Design trials on a minibinder against a DUF2867 domain-containing protein

The target was a DUF2867 domain-containing protein from Amycolatopsis.

Target sequence: MRRMPVTEGLRAACTLPRIDRGTAFAATIPEFPGKSPEEWARAVFEGAPAPVRVFLRAAWRCGLGVHLGPFPSAEFVLGNEIVRTGDGSVTLEMRGPLLAAQNVVAVAGSTLEWATFLDFRGVAGRVLWSLAEPVHHRLLPALARRAAS

Starting binder sequence: DEDEEDEDDKALFRALAVFVVVMYYMRKEAIKRAASGHDDEAAEREARAKRAMKKVMKELIEEYADSDNPNIRMLVRVFREVVEDN

Modelled complex:
């Protein structure tokens, strides 16, 4: 996965009341047999190795303080709520007292796009995300490459 | 064989746990300071937390640089890139 600009299409799929931070990544994927955006989100998050899945949930719940839903679940992807299904995209959400985050996963032909949007509830949320973001920027592409291979 | 995989998994969990613990204490401190409405030392606390996390990542990179476990190699690569960018 490589860094890409946050496009209007990706932003339009985000339902946060405001966006304080947004980053996006793109990867080449096999066009056939295709996965839906939700299937890609599950392949990346739920297809990750067991220790990575535990780390993600712990970092989100204990580190960022967000509330997570059950896993496995039809309504949640590794505890992130499916809040919108669009044409060619899915929007996942986790929220807590210091921040809310949405991951938008989009598929267009042989391109997988993954955007992460943040709505901070004050300086504390911004600082906390600044600790997690460097790892996010490296781990998400690694998991997506693993899922695409 | 399975004992080696269990030991690598335990080492990985310990490393990840330290990362999460640093985030957890930062979150608890941020909530406490927000409730008081005053935080003169927020920037210094943030800097200390970033240094602590960087130190932990460097130690994990050194300890597991030659691991045969692909999950550990993936995480070491992630941490190395984070350290090099910061």
């Amino acid at each position: 996965m490589r860094r890409m600009p946050v496009t209007e299409g990706l932003r339009a799929a985000c339902t946060l009341p405001r966006i304080d931070r947004g980053t996006a990544f793109a990867a080449t994927i096999p066009e056939f047999p295709g996965k839906s955006p939700e299937e890609w989100a599950r392949a990346v998050f739920e297809g990750a190795p067991a220790p990575v899945r535990v780390f993600l949930r712990a970092a989100w719940r204990c580190g960022l303080g967000v509330h997570l839903g059950p896993f496995p679940s039809a309504e949640f992807v590794l505890g992130n709520e499916i809040v919108r299904t669009g044409d060619g995209s899915v929007t996942l959400e986790m929220r807590g007292p210091l921040l809310a985050a949405q991951n938008v996963v989009a598929v267009a032909g042989s391109t997988l796009e993954w955007a992460t949007f943040l709505d901070f509830r004050g300086v504390a949320g911004r600082v906390l995300w600044s600790l997690a973001e460097p790892v996010h920027h490296r781990l998400l592409p690694a998991l997506a490459r693993r899922a695409a291979s | 064989d399975e004992d080696e995989e269990d030991e690598d998994d335990k080492a990985l969990f310990r490393a990840l746990a330290v990362f999460v613990v640093v985030m957890y204490y930062m979150r608890k401190e941020a909530i406490k300071r927000a409730a008081s409405g005053h935080d003169d030392e927020a920037a210094e606390r943030e800097a200390r937390a970033k240094r602590a996390m960087k130190k932990v990542m460097k130690e994990l990179i050194e300890e597991y640089a030659d691991s045969d476990n692909p999950n550990i190699r993936m995480l070491v690569r992630v941490f190395r890139e984070v350290v090099e960018d910061n």

Every structure and effect reported here was computed from a prediction of the complex, and none was measured.

1. The first change modeled was M23I, and it appeared to impair binding severely relative to the starting design, which served as the reference. In binder helix 1, Met23 had rested against target Gly63 and Leu64. With isoleucine, the binder could not be placed reliably on the target. A shorter, β-branched side chain probably could not follow this surface as flexible methionine did. The change was dropped.

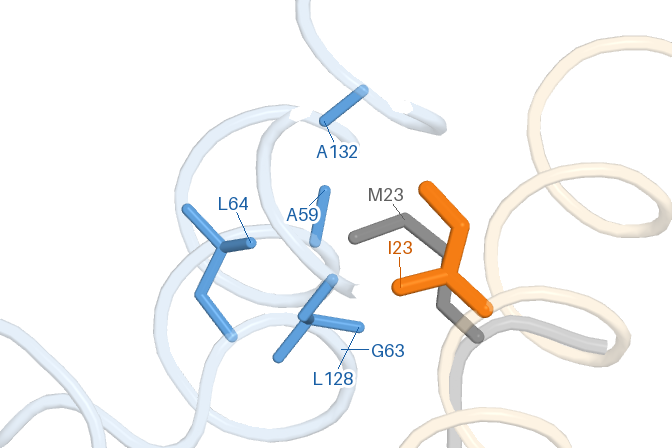
M23I near target Gly63 and Leu64, with the old side chain in gray, the new one in orange and target residues in blue. Throughout, dashed lines are the polar contacts of just the one model drawn; the discussion ignores those that don't recur across predictions.

2. Once M74Q was introduced, the design became a much weaker binder in the prediction. Met74, in binder helix 3, had contacted target Ala142 and Leu143, whereas the variant had no dependable bound arrangement. Glutamine is similar in length, but its polar amide likely suited this nonpolar patch poorly. The reference was unchanged.

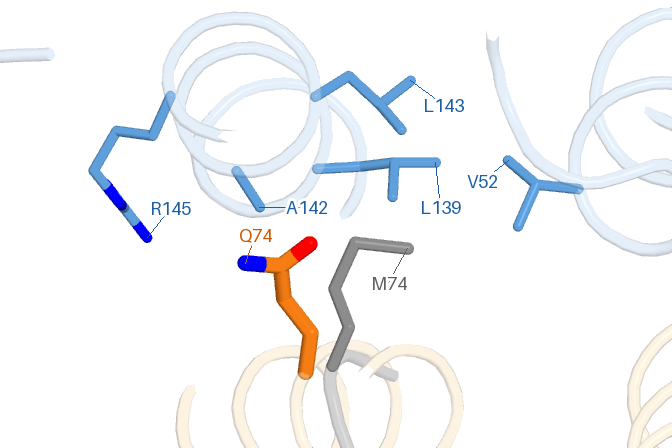
M74Q with target Val52, Leu139, Ala142, Leu143 and Arg145.

3. The binder with K50Y was predicted to underperform the reference by a wide margin. Lys50, in binder helix 2, had leaned on target Leu131, presumably through the hydrocarbon part of its side chain. A rigid ring may have fitted that space badly, although the variant's placement was too uncertain to show this. Lys50 stayed.

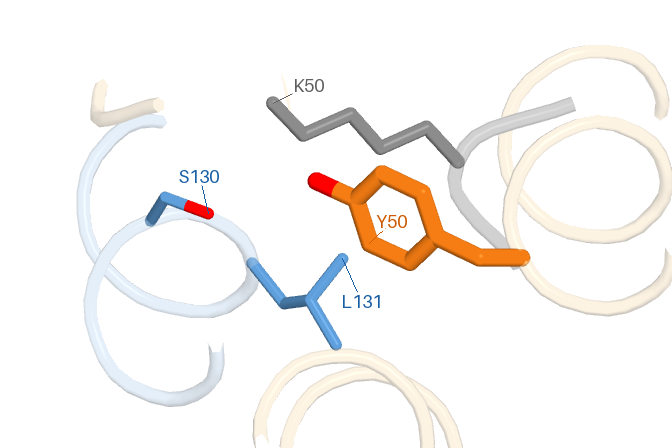
K50Y beside target Ser130 and Leu131, with the variant overlaid on the earlier design's pose.

4. Against the target, the D9N variant performed better than the reference in the prediction. Position 9, in binder helix 1, only grazed target Pro51 as either aspartate or asparagine, so the contacts did not explain the gain. Removing a negative charge from the binder's very acidic N-terminal stretch may have helped indirectly. D9N was carried forward in the new reference.

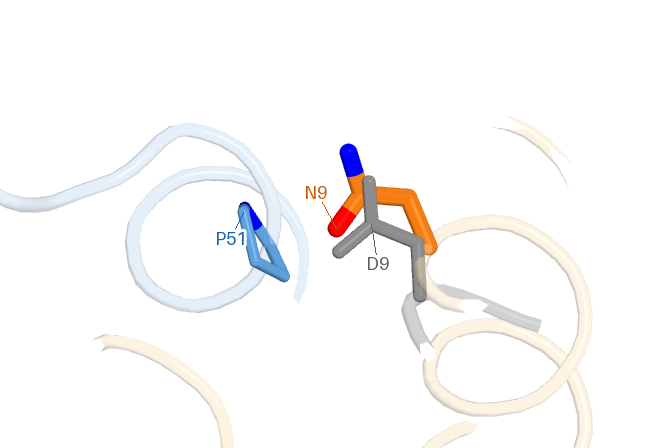
D9N near target Pro51.

5. As a result of A42M, predicted affinity toward the target was gained. Ala42, in binder helix 2, had made no lasting contact, but methionine reached target Val123 and Val127. Binder Met26 also came into contact with Val127. The longer nonpolar side chain seemed to extend the interface over a hydrophobic patch beyond alanine's reach. A42M joined D9N in the reference.

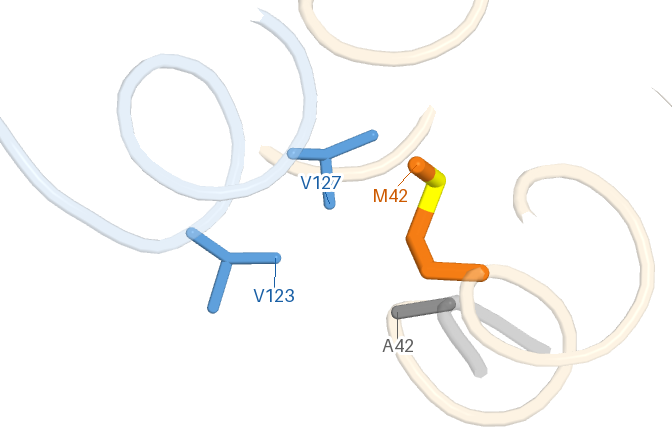
A42M with target Val123 and Val127.

6. This trial modeled N71D, which appeared to leave binding essentially unaffected. In binder helix 3, aspartate kept the contact that Asn71 had made with target Pro49 and added a salt bridge to target Arg146. The cost of taking water away from the charges may have offset their attraction, as is common near a protein surface. The change was not kept.

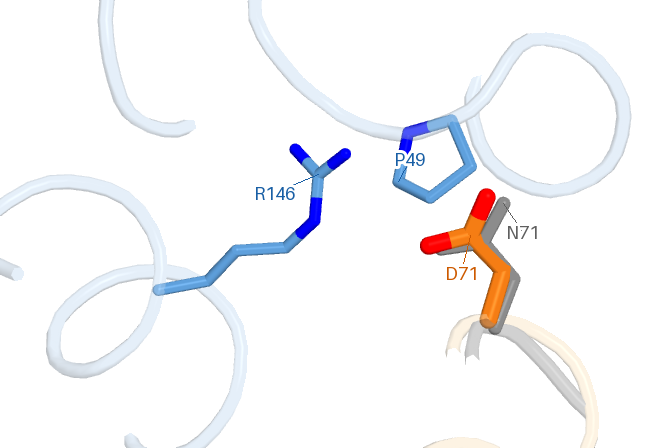
N71D with target Pro49 and Arg146.

7. Once V20G was introduced, the design became a far weaker predicted binder. Val20, in binder helix 1, had nestled against target Phe55, Ala58 and Ala59. Glycine held none of these contacts, and binder Met26 lost touch with target Val127. Removing the side chain probably left a gap, and glycine may also have loosened the helix. Val20 was retained.

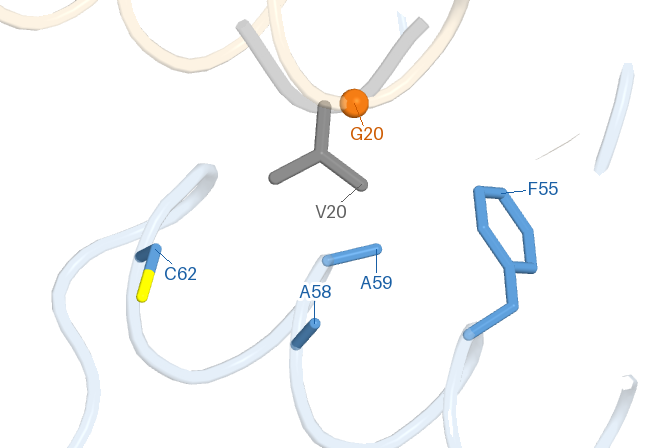
V20G with target Phe55, Ala58, Ala59 and Cys62.

8. The binder with N71Y fell far short of the reference in the prediction. Tyrosine touched target Pro49 just as binder Asn71 had, so the contacts offered no explanation. Since aspartate had been tolerated, the position may have had room for a small polar side chain but not a bulky ring. The change was discarded.

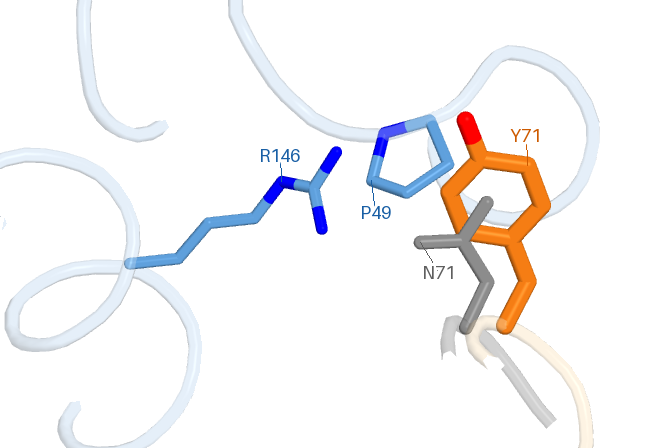
N71Y with target Pro49 and Arg146.

9. The variant combining L12I and K50L was computed to perform far worse against the target than the reference. Binder Leu12, in helix 1, had contacted target Pro51, and binder Lys50 had lain against target Ser130 and Leu131. No trustworthy complex emerged for the variant. Replacing Lys50 had already been costly in trial 3, but the two changes could not be separated here. Neither was kept.

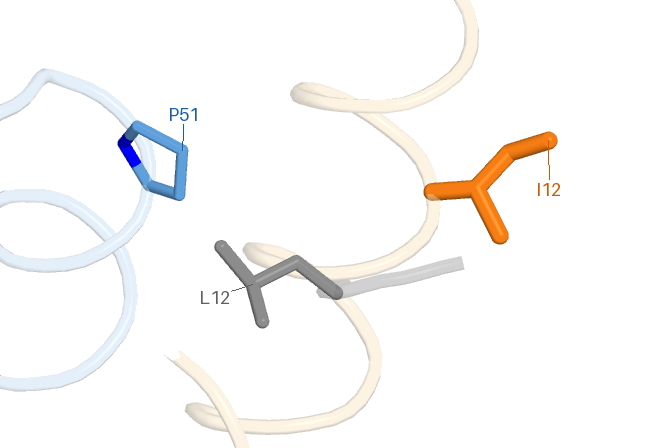
L12I near target Pro51, with the variant overlaid on the earlier design's pose.

10. As a result of L12F and V78H together, much of the predicted affinity was lost. Binder Leu12 had touched target Pro51, while Val78, in binder helix 3, had sat against target Arg138 and Leu139. The variant could not be positioned with any certainty. A polar ring in place of valine, extra bulk at position 12, or both could have been responsible. Both changes were dropped.

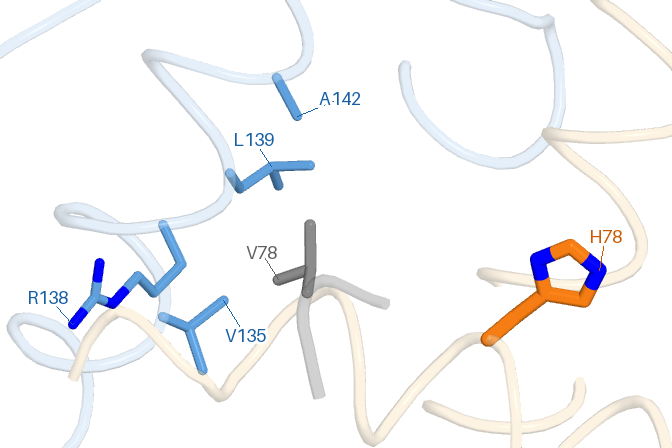
V78H among target Val135, Arg138, Leu139 and Ala142, with the variant overlaid on the earlier design's pose.

11. The change modeled here was R27T, and it appeared to impair binding greatly. Arg27, in binder helix 1, had hydrogen-bonded to the backbone of target Cys62 and lain along Gly65, Leu98 and Leu128. The variant's binding mode was unresolved. Threonine probably lacked the reach to replace either arginine's long stem or its hydrogen-bonding tip. Arg27 stayed.

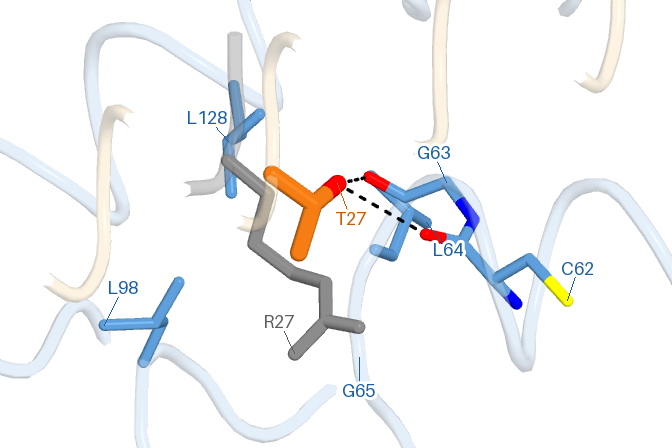
R27T with target Cys62, Gly65, Leu98 and Leu128.

12. Once E46R was introduced, the design was predicted to bind neither more tightly nor more weakly. In binder helix 2, arginine preserved Glu46's contact with target Val127 and its hydrogen bond to Ser130, and also reached Leu131. Elsewhere, binder Arg27 met target Leu64 and binder Asn86 met target Pro134. However, binder Met26 left target Val127, and binder Lys50 left target Ser130 and Leu131. The gains and losses may have cancelled, and the change was not adopted.

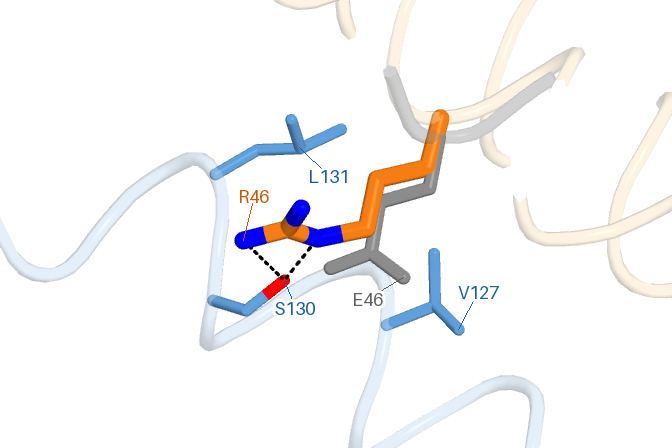
E46R with target Val127, Ser130 and Leu131.

13. The binder with F19A and R27M heavily underperformed the reference in the prediction. Phe19, in binder helix 1, had bridged target Phe55 and Val135, and binder Arg27 had bonded to the backbone of target Cys62. The variant yielded no reliable complex. Alanine removed the aromatic ring and methionine could not donate the hydrogen bond, so either loss might have mattered. The reference stood.

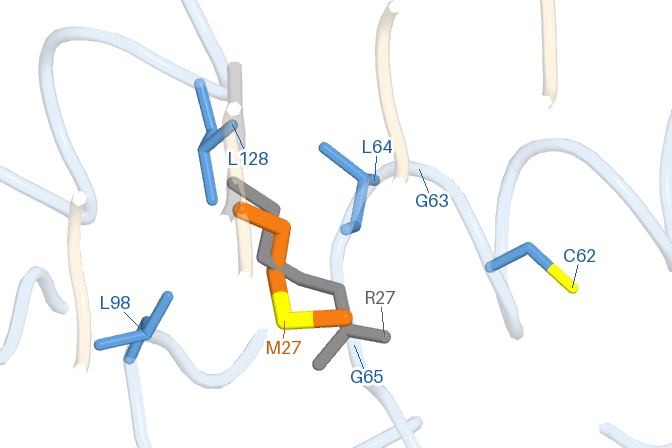
R27M with target Cys62, Gly65, Leu98 and Leu128.

14. Against the target, the A49S variant was predicted to perform worse than the reference. Position 49, in binder helix 2, touched target Leu131 both before and after the change. The penalty may have come from putting a hydroxyl against a nonpolar side chain, or from serine's weaker preference for helices. Ala49 was retained.

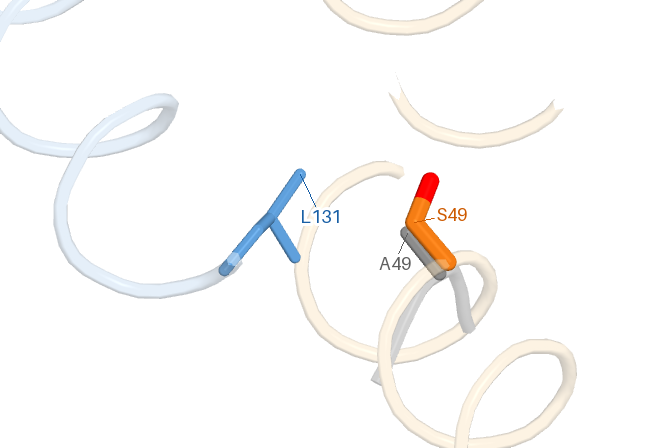
A49S beside target Leu131.

15. As a result of F13L and M74F together, predicted affinity was gained. In binder helix 1, Leu13 kept Phe13's contacts with target Pro51 and Val54. Binder Phe74 kept methionine's contacts with target Ala142 and Leu143 and also reached Val52, Leu139 and Arg146. In addition, binder Asn71 met target Pro51, and binder Glu81 formed a salt bridge with target Arg138. Fuller coverage of the hydrophobic patch by the ring was a plausible explanation, but neither change was tested alone. Both entered the reference.

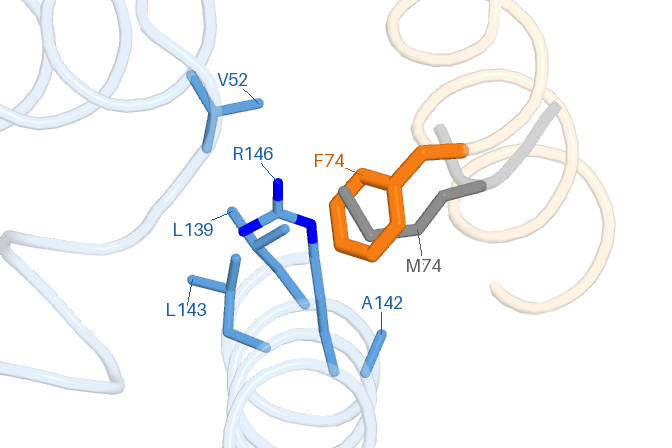
M74F with target Val52, Leu139, Ala142, Leu143 and Arg146.

16. When Y25N was modeled, it appeared to leave binding about the same. Neither tyrosine nor asparagine at this position in binder helix 1 touched the target consistently, which probably explained the tolerance. Binder Arg27 gained a hydrogen bond to the backbone of target Arg61, without evident benefit. The change was not carried forward.

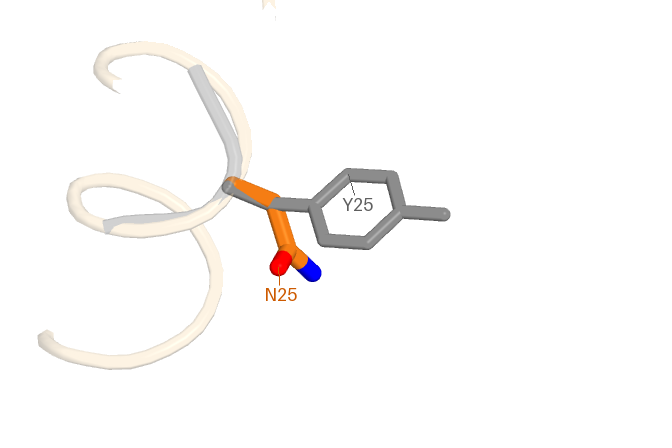
Y25N, with no target residue close enough to be drawn.

17. Once M53W was introduced, the design became a much weaker binder by prediction. Met53, in binder helix 2, had contacted target Leu131, whereas tryptophan lay against Val135 instead. Binder Phe79 gained a contact with target Phe55, but binder Met26 lost target Val127 and binder Phe74 lost target Arg146. These scattered shifts suggested that the large indole disturbed how the helices sat on the target. The change was dropped.

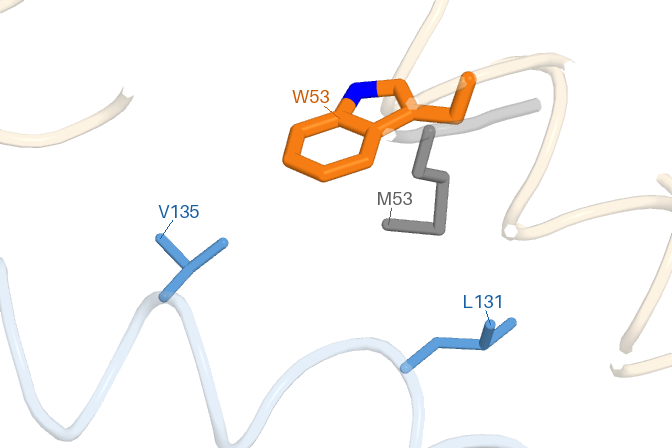
M53W with target Leu131 and Val135.

The best design carried D9N, F13L, A42M and M74F. It was predicted to bind far better than the starting design, and its interface was modeled with confidence.

Final binder sequence: DEDEEDEDNKALLRALAVFVVVMYYMRKEAIKRAASGHDDEMAEREARAKRAMKKVMKELIEEYADSDNPNIRFLVRVFREVVEDN

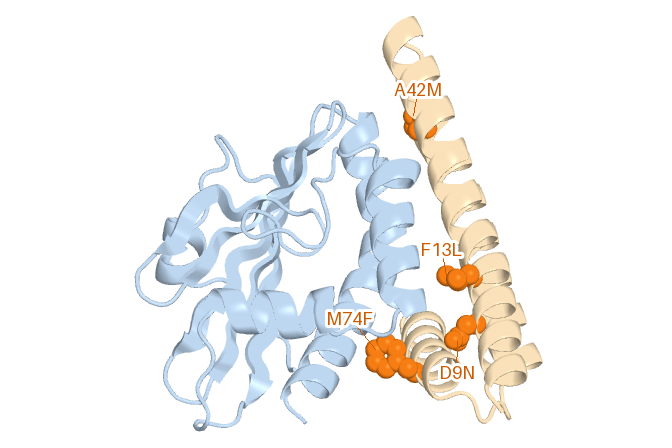
The whole final complex, with the target in pale blue, the binder in pale orange and the side chains that differ from the start as orange spheres.

The predictions favored a binder that covered the target's largely helical, hydrophobic surface with closely fitted nonpolar side chains. In binder helix 1, Leu16, Phe19 and Val20 gathered around target Phe55, and flexible Met23 lay against target Gly63 and Leu64. Binder Arg27 supplied both a long stem and a hydrogen bond to the backbone of target Cys62. In binder helix 2, the predictions favored a long nonpolar residue at position 42 to reach target Val123 and Val127, with small Ala49 and flexible Lys50 and Met53 around target Leu131. In binder helix 3, Phe74, favored in combination with Leu13, joined Val78 over the patch around target Leu139, while acidic Glu81 and Asp85 paired with target Arg138. At the fringe, neutral asparagine was preferred to aspartate at binder position 9.

The changes to avoid in the binder, by these predictions, were polar groups at the nonpolar contacts of positions 49 and 74, shorter side chains at 20, 23 and 27, and bulky rings at 50, 53 and 71. The changes Y25N, E46R and N71D were tolerated but brought no predicted gain, even where they added a hydrogen bond or salt bridge. What the predictions favored most clearly was wider hydrophobic coverage that left the existing fit intact.